The target was a chalcone isomerase domain-containing protein.

Target sequence: MNRAGRVPLRRWLWLLVLLSATASADWQASLPEARLLGSGEFSWFGFKVYHARLWGRALPLTDDSPFALELTYRRTIRRDELVQTSLDEIQRLSGSAVSPAQLKDWQAQMQRAFVDVEPGQRITGVFLPGRGVEFFVDQHLQYRVEDEAFARAFFAIWLDPRTRNPQLRAQLLGQ

Starting minibinder sequence: DLFEDTPQDPFGRFFPLSLYREFIQELQDALAAGTLSDAKAANVRDIVDFMKEQYAETKARRAQ

Folding the sequences together gives this model.
């Protein structure tokens, strides 16, 4: 005599396990062999803004190295402020190499990709050479920007030698 | 320490405008609490003035 009630309980446990594993690994699925390459705190006059972690395969990074930059915020920042600050830094670093039409498009892409952040929230950008960037809020995919030029310009904010935070850059790059 | 500083930046648009306002308010609250030494209070006032200048510069640049 086979009763369906005895078997479904164990199948539900397996489904819960699979769901939990999927939710906790979303950005790591895009970069499965990543390890922590470096980390540092962004502070100004002692005010902590975020903790940054760079994940990847190995140092030094090359132009073809995929990586993930994970920011754990310490402050509340509205999306519009994140977009405008990022756009200001992209424009400073890129100069005339970026057209007004690209800046307008990149602003619109960041408006879709970014969210308001609060203390403890993690935002992760995954750089995929030849493709662009995937943005995650905590563990969940928020938006894909399929524009490699944008992705390189965006991560230059932290990784270009002309960054406004050369100490954080050094810490991220294990230097 | 929180109130010690870096003599550099002025590289321009370093923070979101809302963070400048938040940090200025925290420093002004510390001044109003009356718990800082005279030397530390003077330094905090200098930091507030610097942050106000950076806020105005950033706001003006974005208006262009």
């Amino acid at each position: 005599m086979n009763r369906a009630g005895r078997v479904p309980l164990r199948r539900w446990l397996w489904l819960l396990v699979l769901l939990s594993a999927t939710a906790s690994a979303d950005w790591q699925a895009s970069l499965p062999e990543a390890r922590l390459l470096g980390s540092g705190e962004f502070s100004w006059f002692g005010f902590k803004v975020y903790h940054a972690r760079l994940w990847g395969r190995a140092l030094p990074l090359t132009d073809d190295s995929p990586f993930a930059l994970e920011l754990t915020y310490r402050r509340t920042i509205r999306r519009d402020e994140l977009v405008q600050t990022s756009l200001d830094e992209i424009q400073r670093l890129s100069g005339s190499a970026v057209s007004p039409a690209q800046l307008k498009d990149w602003q619109a892409q960041m408006q879709r990709a970014f969210v308001d952040v609060e203390p403890g929230q993690r935002i992760t950008g995954v750089f995929l050479p030849g493709r662009g960037v995937e943005f995650f809020v905590d563990q969940h995919l928020q938006y894909r920007v399929e524009d490699e030029a944008f992705a390189r310009a965006f991560f230059a904010i932290w990784l270009d030698p002309r960054t406004r935070n050369p100490q954080l850059r050094a810490q991220l790059l294990g230097q | 320490d929180l109130f010690e500083d870096t003599p550099q930046d002025p590289f321009g648009r370093f923070f979101p405008l809302s963070l400048y306002r938040e940090f200025i308010q925290e420093l002004q609250d510390a001044l109003a609490a009356g718990t800082l030494s005279d030397a530390k209070a003077a330094n905090v006032r200098d930091i507030v003035d610097f942050m106000k200048e950076q806020y105005a510069e950033t706001k003006a640049r974005r208006a262009q």

All structures and changes in binding described here were predicted by computation, and none was measured.

The first mutant carried Glu26Arg and was compared with the starting design, which served as the initial reference. Glu26, in the binder's second helix, lay against target Phe47 and formed a salt bridge with target Arg75. Predicted binding, given Glu26Arg, dropped sharply, and the reference was retained. The mutant could not be placed reliably on the target, but the charge reversal probably turned attraction to Arg75 into repulsion.

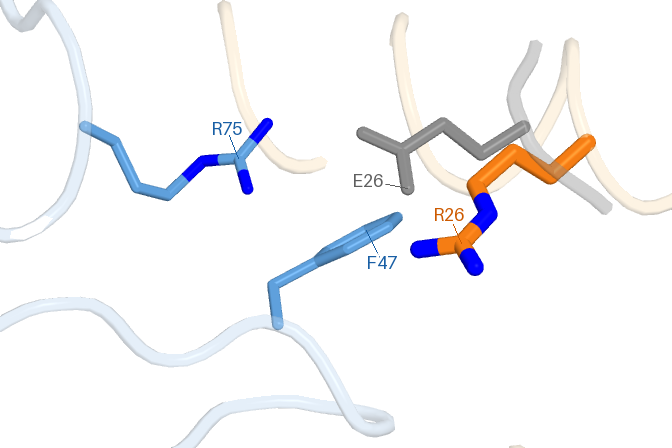
Glu26Arg is shown with the old side chain in gray, the new one in orange, and target Phe47 and Arg75 in blue. In every panel, a dashed line is a polar contact in that particular model; the discussion ignores those that don't recur across predictions.

Asp1Thr changed the binder's first residue, which only grazed target Gly46. The substitution pushed modelled binding essentially nowhere and was not kept. Thr1 made no lasting contact, and binder Asp5 lost its packing against target Phe45, apparently at little cost.

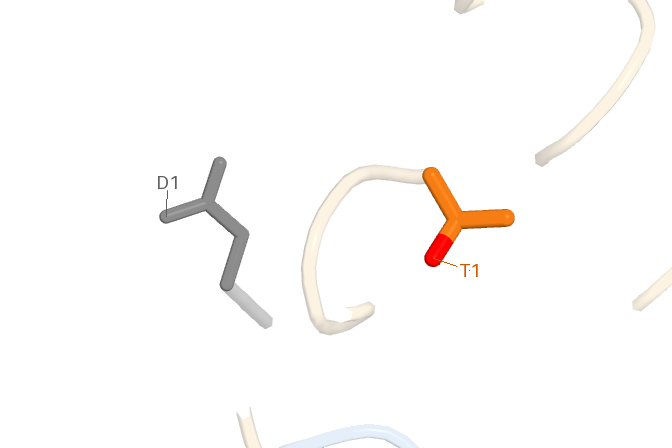
Asp1Thr is shown with the old binder laid onto the new pose and no target residue close enough to draw.

Glu4Ile lay in the same opening loop, where the glutamate had no stable contact with the target. If this substitution was made, binding was predicted to be comparable, so the reference stood. Ile4 also stayed clear of the target. Binder Phe3 came to rest on target Phe47, and binder Thr6 replaced Asp5 against target Phe45, which suggested a loop able to trade one set of contacts for another.

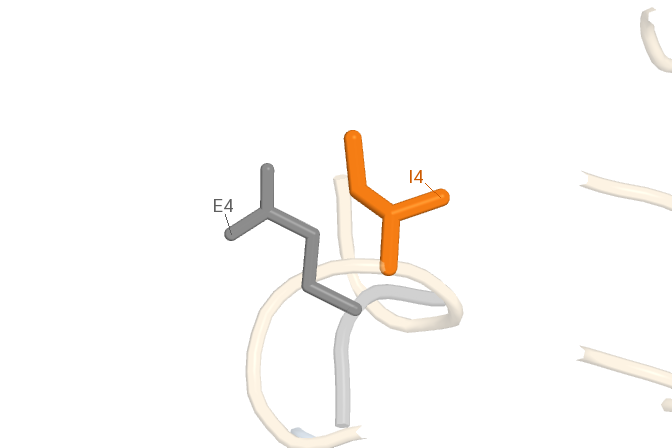
Glu4Ile is shown with no target residue near enough to draw.

Glu4Asp shortened the same unengaged side chain while preserving its charge. In the binder, this substitution was expected to leave affinity intact, and it was set aside. Asp4 found no steady partner, and the loss of packing between binder Pro16 and target Thr85 had no evident effect.

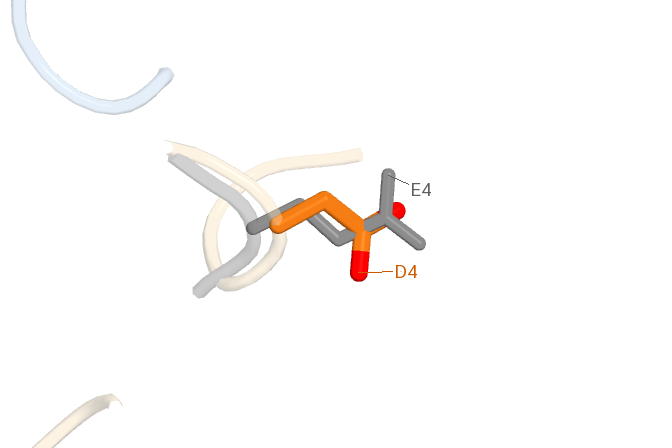
Glu4Asp is shown with no target residue within drawing range.

Pro16Lys altered the loop leading into the binder's second helix, where the proline nestled against target Ile77, Glu81 and Thr85. Swapped into the reference, the lysine severely impaired predicted binding and was discarded. No dependable bound structure emerged. The compact, rigid ring probably both fitted this patch and shaped the loop, roles that a long, flexible lysine could not fill even with an acidic residue nearby.

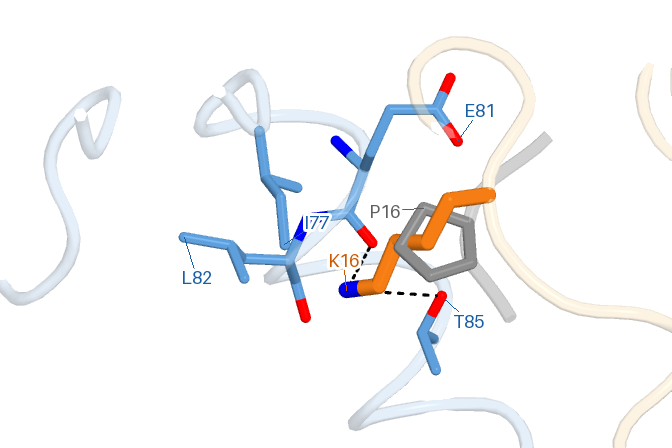
Pro16Lys is shown with target Ile77, Glu81, Leu82 and Thr85.

Gly12Trp replaced a binder loop residue that lightly brushed target Arg164. This substitution worsened computed binding, and the glycine stayed. The mutant's position on the target was uncertain, but a bulky indole may have crowded the interface, or the loop may have needed the backbone freedom of glycine.

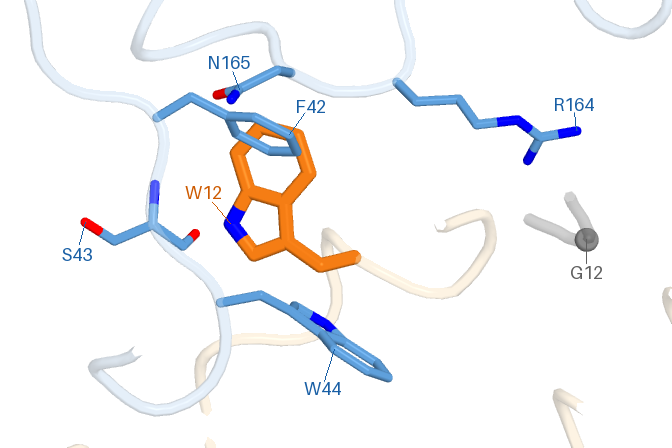
Gly12Trp is shown laid onto the earlier design's pose, with target Phe42, Ser43, Trp44, Arg164 and Asn165.

Phe14Tyr added a hydroxyl to a binder loop residue that leaned on target Arg164. Predicted binding, given Phe14Tyr, stayed level, and the reference was unchanged. Tyr14 packed against target Asp88, Glu89, Arg92 and Arg164, and its backbone formed a hydrogen bond with target Thr85. The wider contact may have been offset by the cost of displacing water from charged groups.

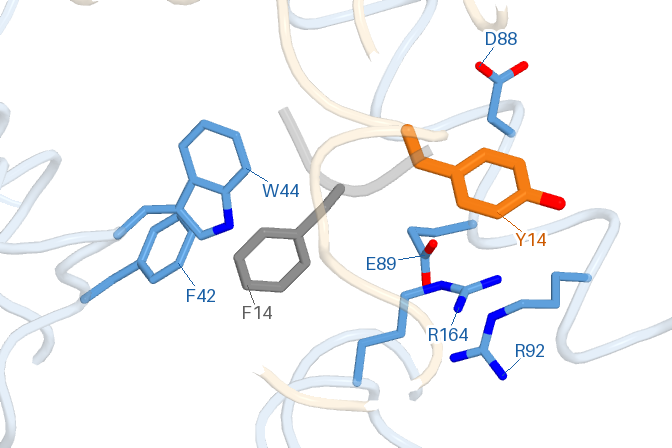
Phe14Tyr is shown with target Phe42, Trp44, Asp88, Glu89, Arg92 and Arg164.

Ala56Arg fell in the binder's third helix, at a position without steady target contact. In effect, it moved modelled binding neither up nor down, and it was not adopted. Despite its length, Arg56 did not engage the target either, which probably explained the result.

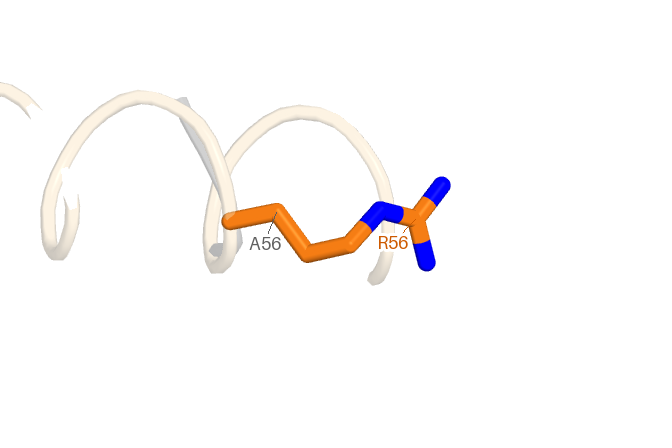
Ala56Arg is shown with no target residue close enough to include.

Glu4Ser removed the charge from the binder's fourth residue, which had no lasting hold on the target. If serine was placed there, predicted binding remained similar, and Glu4 was retained. Ser4 likewise made no stable contact. With hydrophobic, acidic and small polar replacements all tolerated, this side chain seemed to matter little.

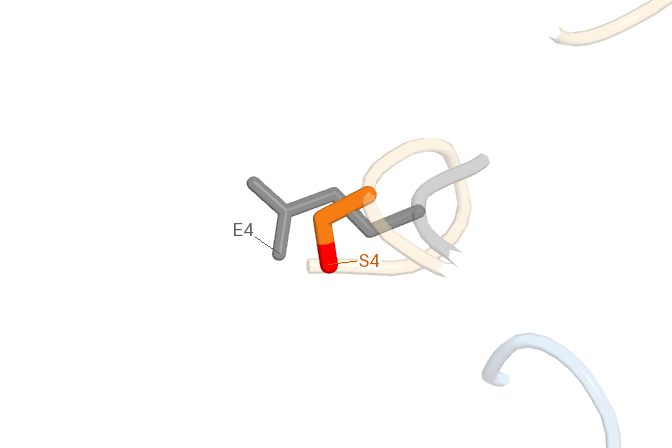
Glu4Ser is shown with no target residue near enough to appear.

Phe14Asn put a small amide in place of the binder ring that rested on target Arg164. The substitution was expected to raise affinity, and this mutant became the reference. Asn14 formed hydrogen bonds to target Glu89 and the backbone of target Thr85 while packing against Glu89 and Arg164. Binder Arg62 also gained packing against target Asp88. Tyrosine had reached the same region without benefit, so this polar patch probably favored a short side chain with well-placed hydrogen bonds over an aromatic ring.

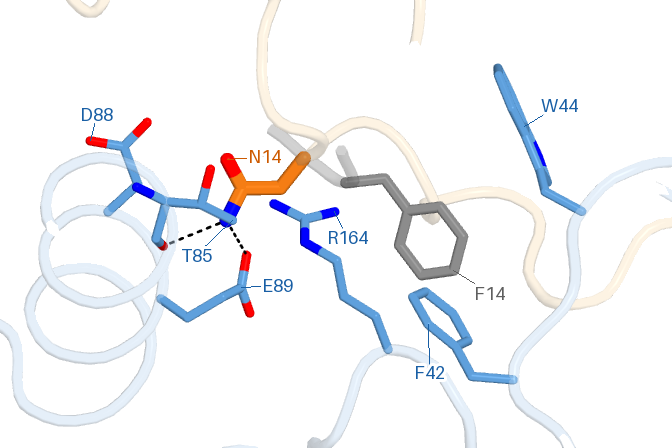
Phe14Asn is shown with target Phe42, Trp44, Thr85, Asp88, Glu89 and Arg164.

Arg62Ile changed the binder's third helix, where the arginine lay against target Gln84 and Asp88, with a hydrogen bond to Thr85 and a salt bridge to Asp88. Swapped into the new reference, isoleucine did not appreciably alter predicted binding and was not carried forward. Ile62 kept only the Gln84 contact. Binder Phe11 lost its backbone hydrogen bond to target Arg164, and binder Pro16 its packing against Thr85. The arginine's polar bonds may have been worth little because water competed for the same partners.

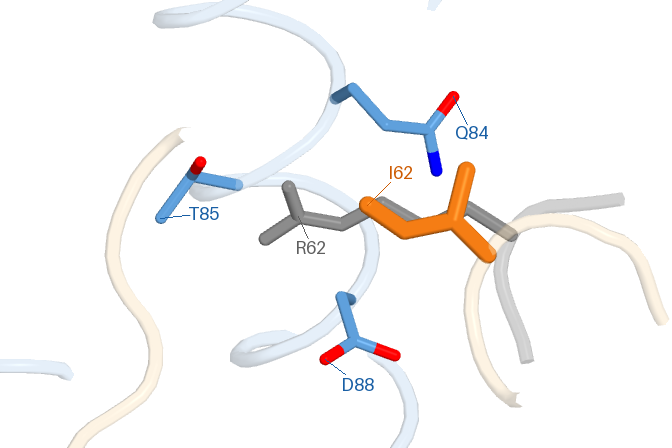
Arg62Ile is shown with target Gln84, Thr85 and Asp88.

Pro10Arg replaced a residue in the binder's first helix that had no stable target contact. This substitution greatly improved computed binding and joined Phe14Asn in the reference. Arg10 lay against target Phe45. Binder Asp9 gained packing and a backbone hydrogen bond with target Trp44, and binder Phe3 settled on target Phe47, although the backbone bond from binder Phe11 to target Arg164 was lost. Arginine's long side chain probably suited the aromatic ring, and removing proline may have let the neighboring backbone approach the target. This mutant could not separate the two effects.

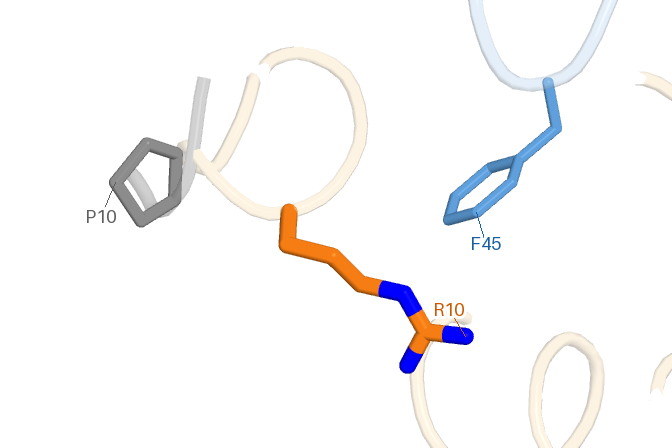
Pro10Arg is shown with target Phe45.

Gln8Glu introduced a negative charge into the first helix, where the glutamine skimmed target Asn165, Pro166 and Gln167. Modelled binding, given Gln8Glu, held steady, and the glutamine was kept. Glu8 packed against Pro166 and Gln167 and formed a hydrogen bond to the Gln167 backbone. Glutamine could also make such contacts, so the charge probably added little.

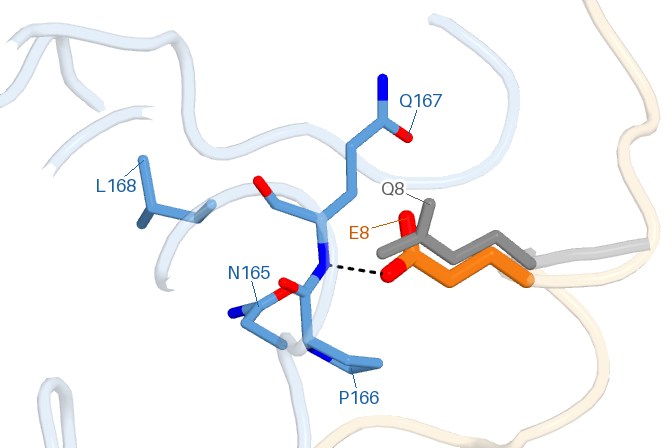
Gln8Glu is shown with target Asn165, Pro166, Gln167 and Leu168.

Leu27Ala trimmed a side chain in the binder's second helix that rested against target Phe47. The substitution pushed predicted binding upward and was added to the reference. Ala27 scarcely reached Phe47, so the contacts did not explain the gain. Relief of crowding around the ring was one possibility.

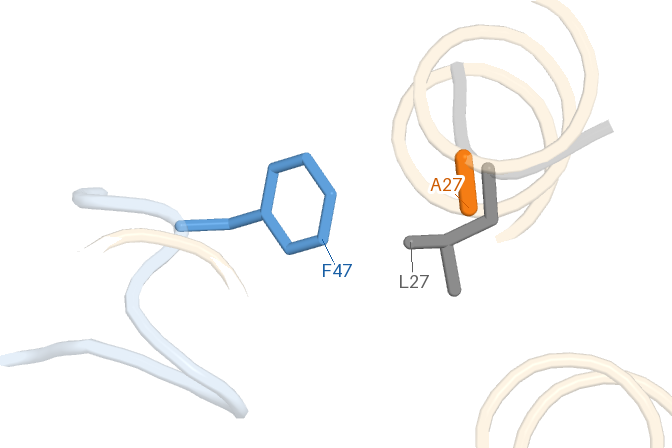
Leu27Ala is shown with target Phe47.

Arg62Gln neutralized the binder arginine that now packed against target Gln84 and Thr85, with its hydrogen bond to Thr85 and salt bridge to Asp88 still in place. If this substitution was made, binding was predicted to be much the same, and Arg62 remained. Like isoleucine, Gln62 touched only Gln84, again suggesting that the salt bridge was dispensable.

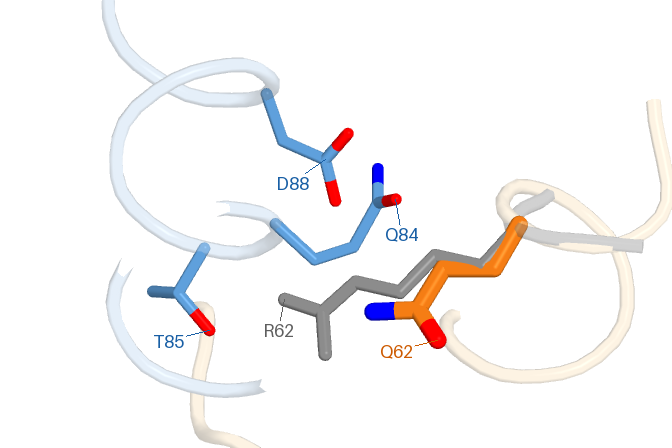
Arg62Gln is shown with target Gln84, Thr85 and Asp88.

Phe11Arg exchanged a ring in the binder's first helix that sat against target Pro166. The substitution was expected to leave affinity about where it was, and it was not taken up. Arg11 also lay against Pro166, its aliphatic stem perhaps standing in for the ring.

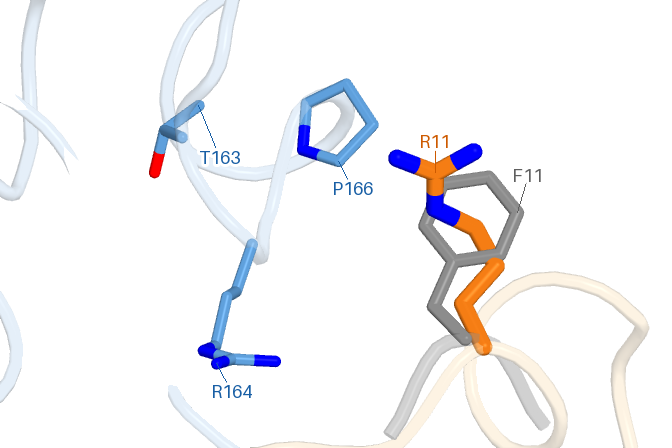
Phe11Arg is shown with target Thr163, Arg164 and Pro166.

Gln8Ser shortened a binder side chain that, in this reference, packed against target Pro166 and Gln167 and formed a hydrogen bond to the Gln167 backbone. Swapped in, serine made little difference to computed binding, and the reference stood. Ser8 only grazed target Asn165 and Gln167, while binder Arg13 gained a hydrogen bond to the backbone of target Ser43, which may have compensated.

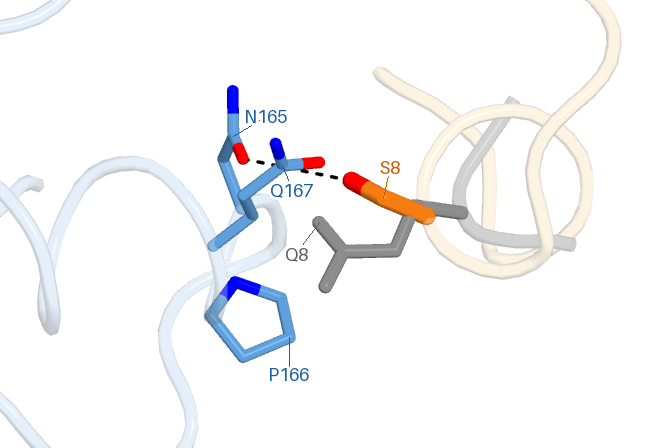
Gln8Ser is shown with target Asn165, Pro166 and Gln167.

The best design of the series combined Pro10Arg, Phe14Asn and Leu27Ala, and its predicted binding ranked far above that of the start.

Final minibinder sequence: DLFEDTPQDRFGRNFPLSLYREFIQEAQDALAAGTLSDAKAANVRDIVDFMKEQYAETKARRAQ

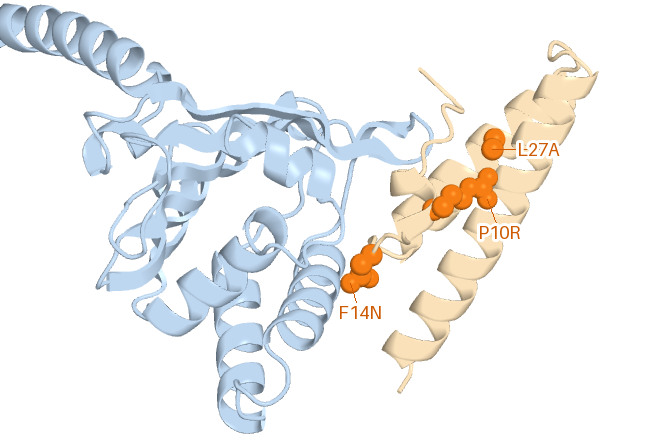
The final complex is shown with the target in pale blue, the binder in pale orange, and the side chains changed by Pro10Arg, Phe14Asn and Leu27Ala as orange spheres.

The predictions favored a binder that covered the target's aromatic patch of Phe42, Trp44, Phe45 and Phe47 with largely hydrophobic side chains. Binder Phe15, Tyr20, Phe23, Ile47, Phe50 and Met51 supplied much of that cover, although none was varied. Beside them, acidic Glu22 and Glu26 paired with target Arg75, and compact Pro16 fitted against target Ile77, Glu81 and Thr85. The models preferred arginine to proline at binder position 10, next to target Phe45, a short hydrogen-bonding amide at position 14, next to target Glu89, and a small side chain at position 27. Binder positions 1, 4, 8, 11, 56 and 62 tolerated the replacements tried. The changes to avoid, on these predictions, were a positive charge at position 26, lysine in place of Pro16 and a bulky residue in place of Gly12.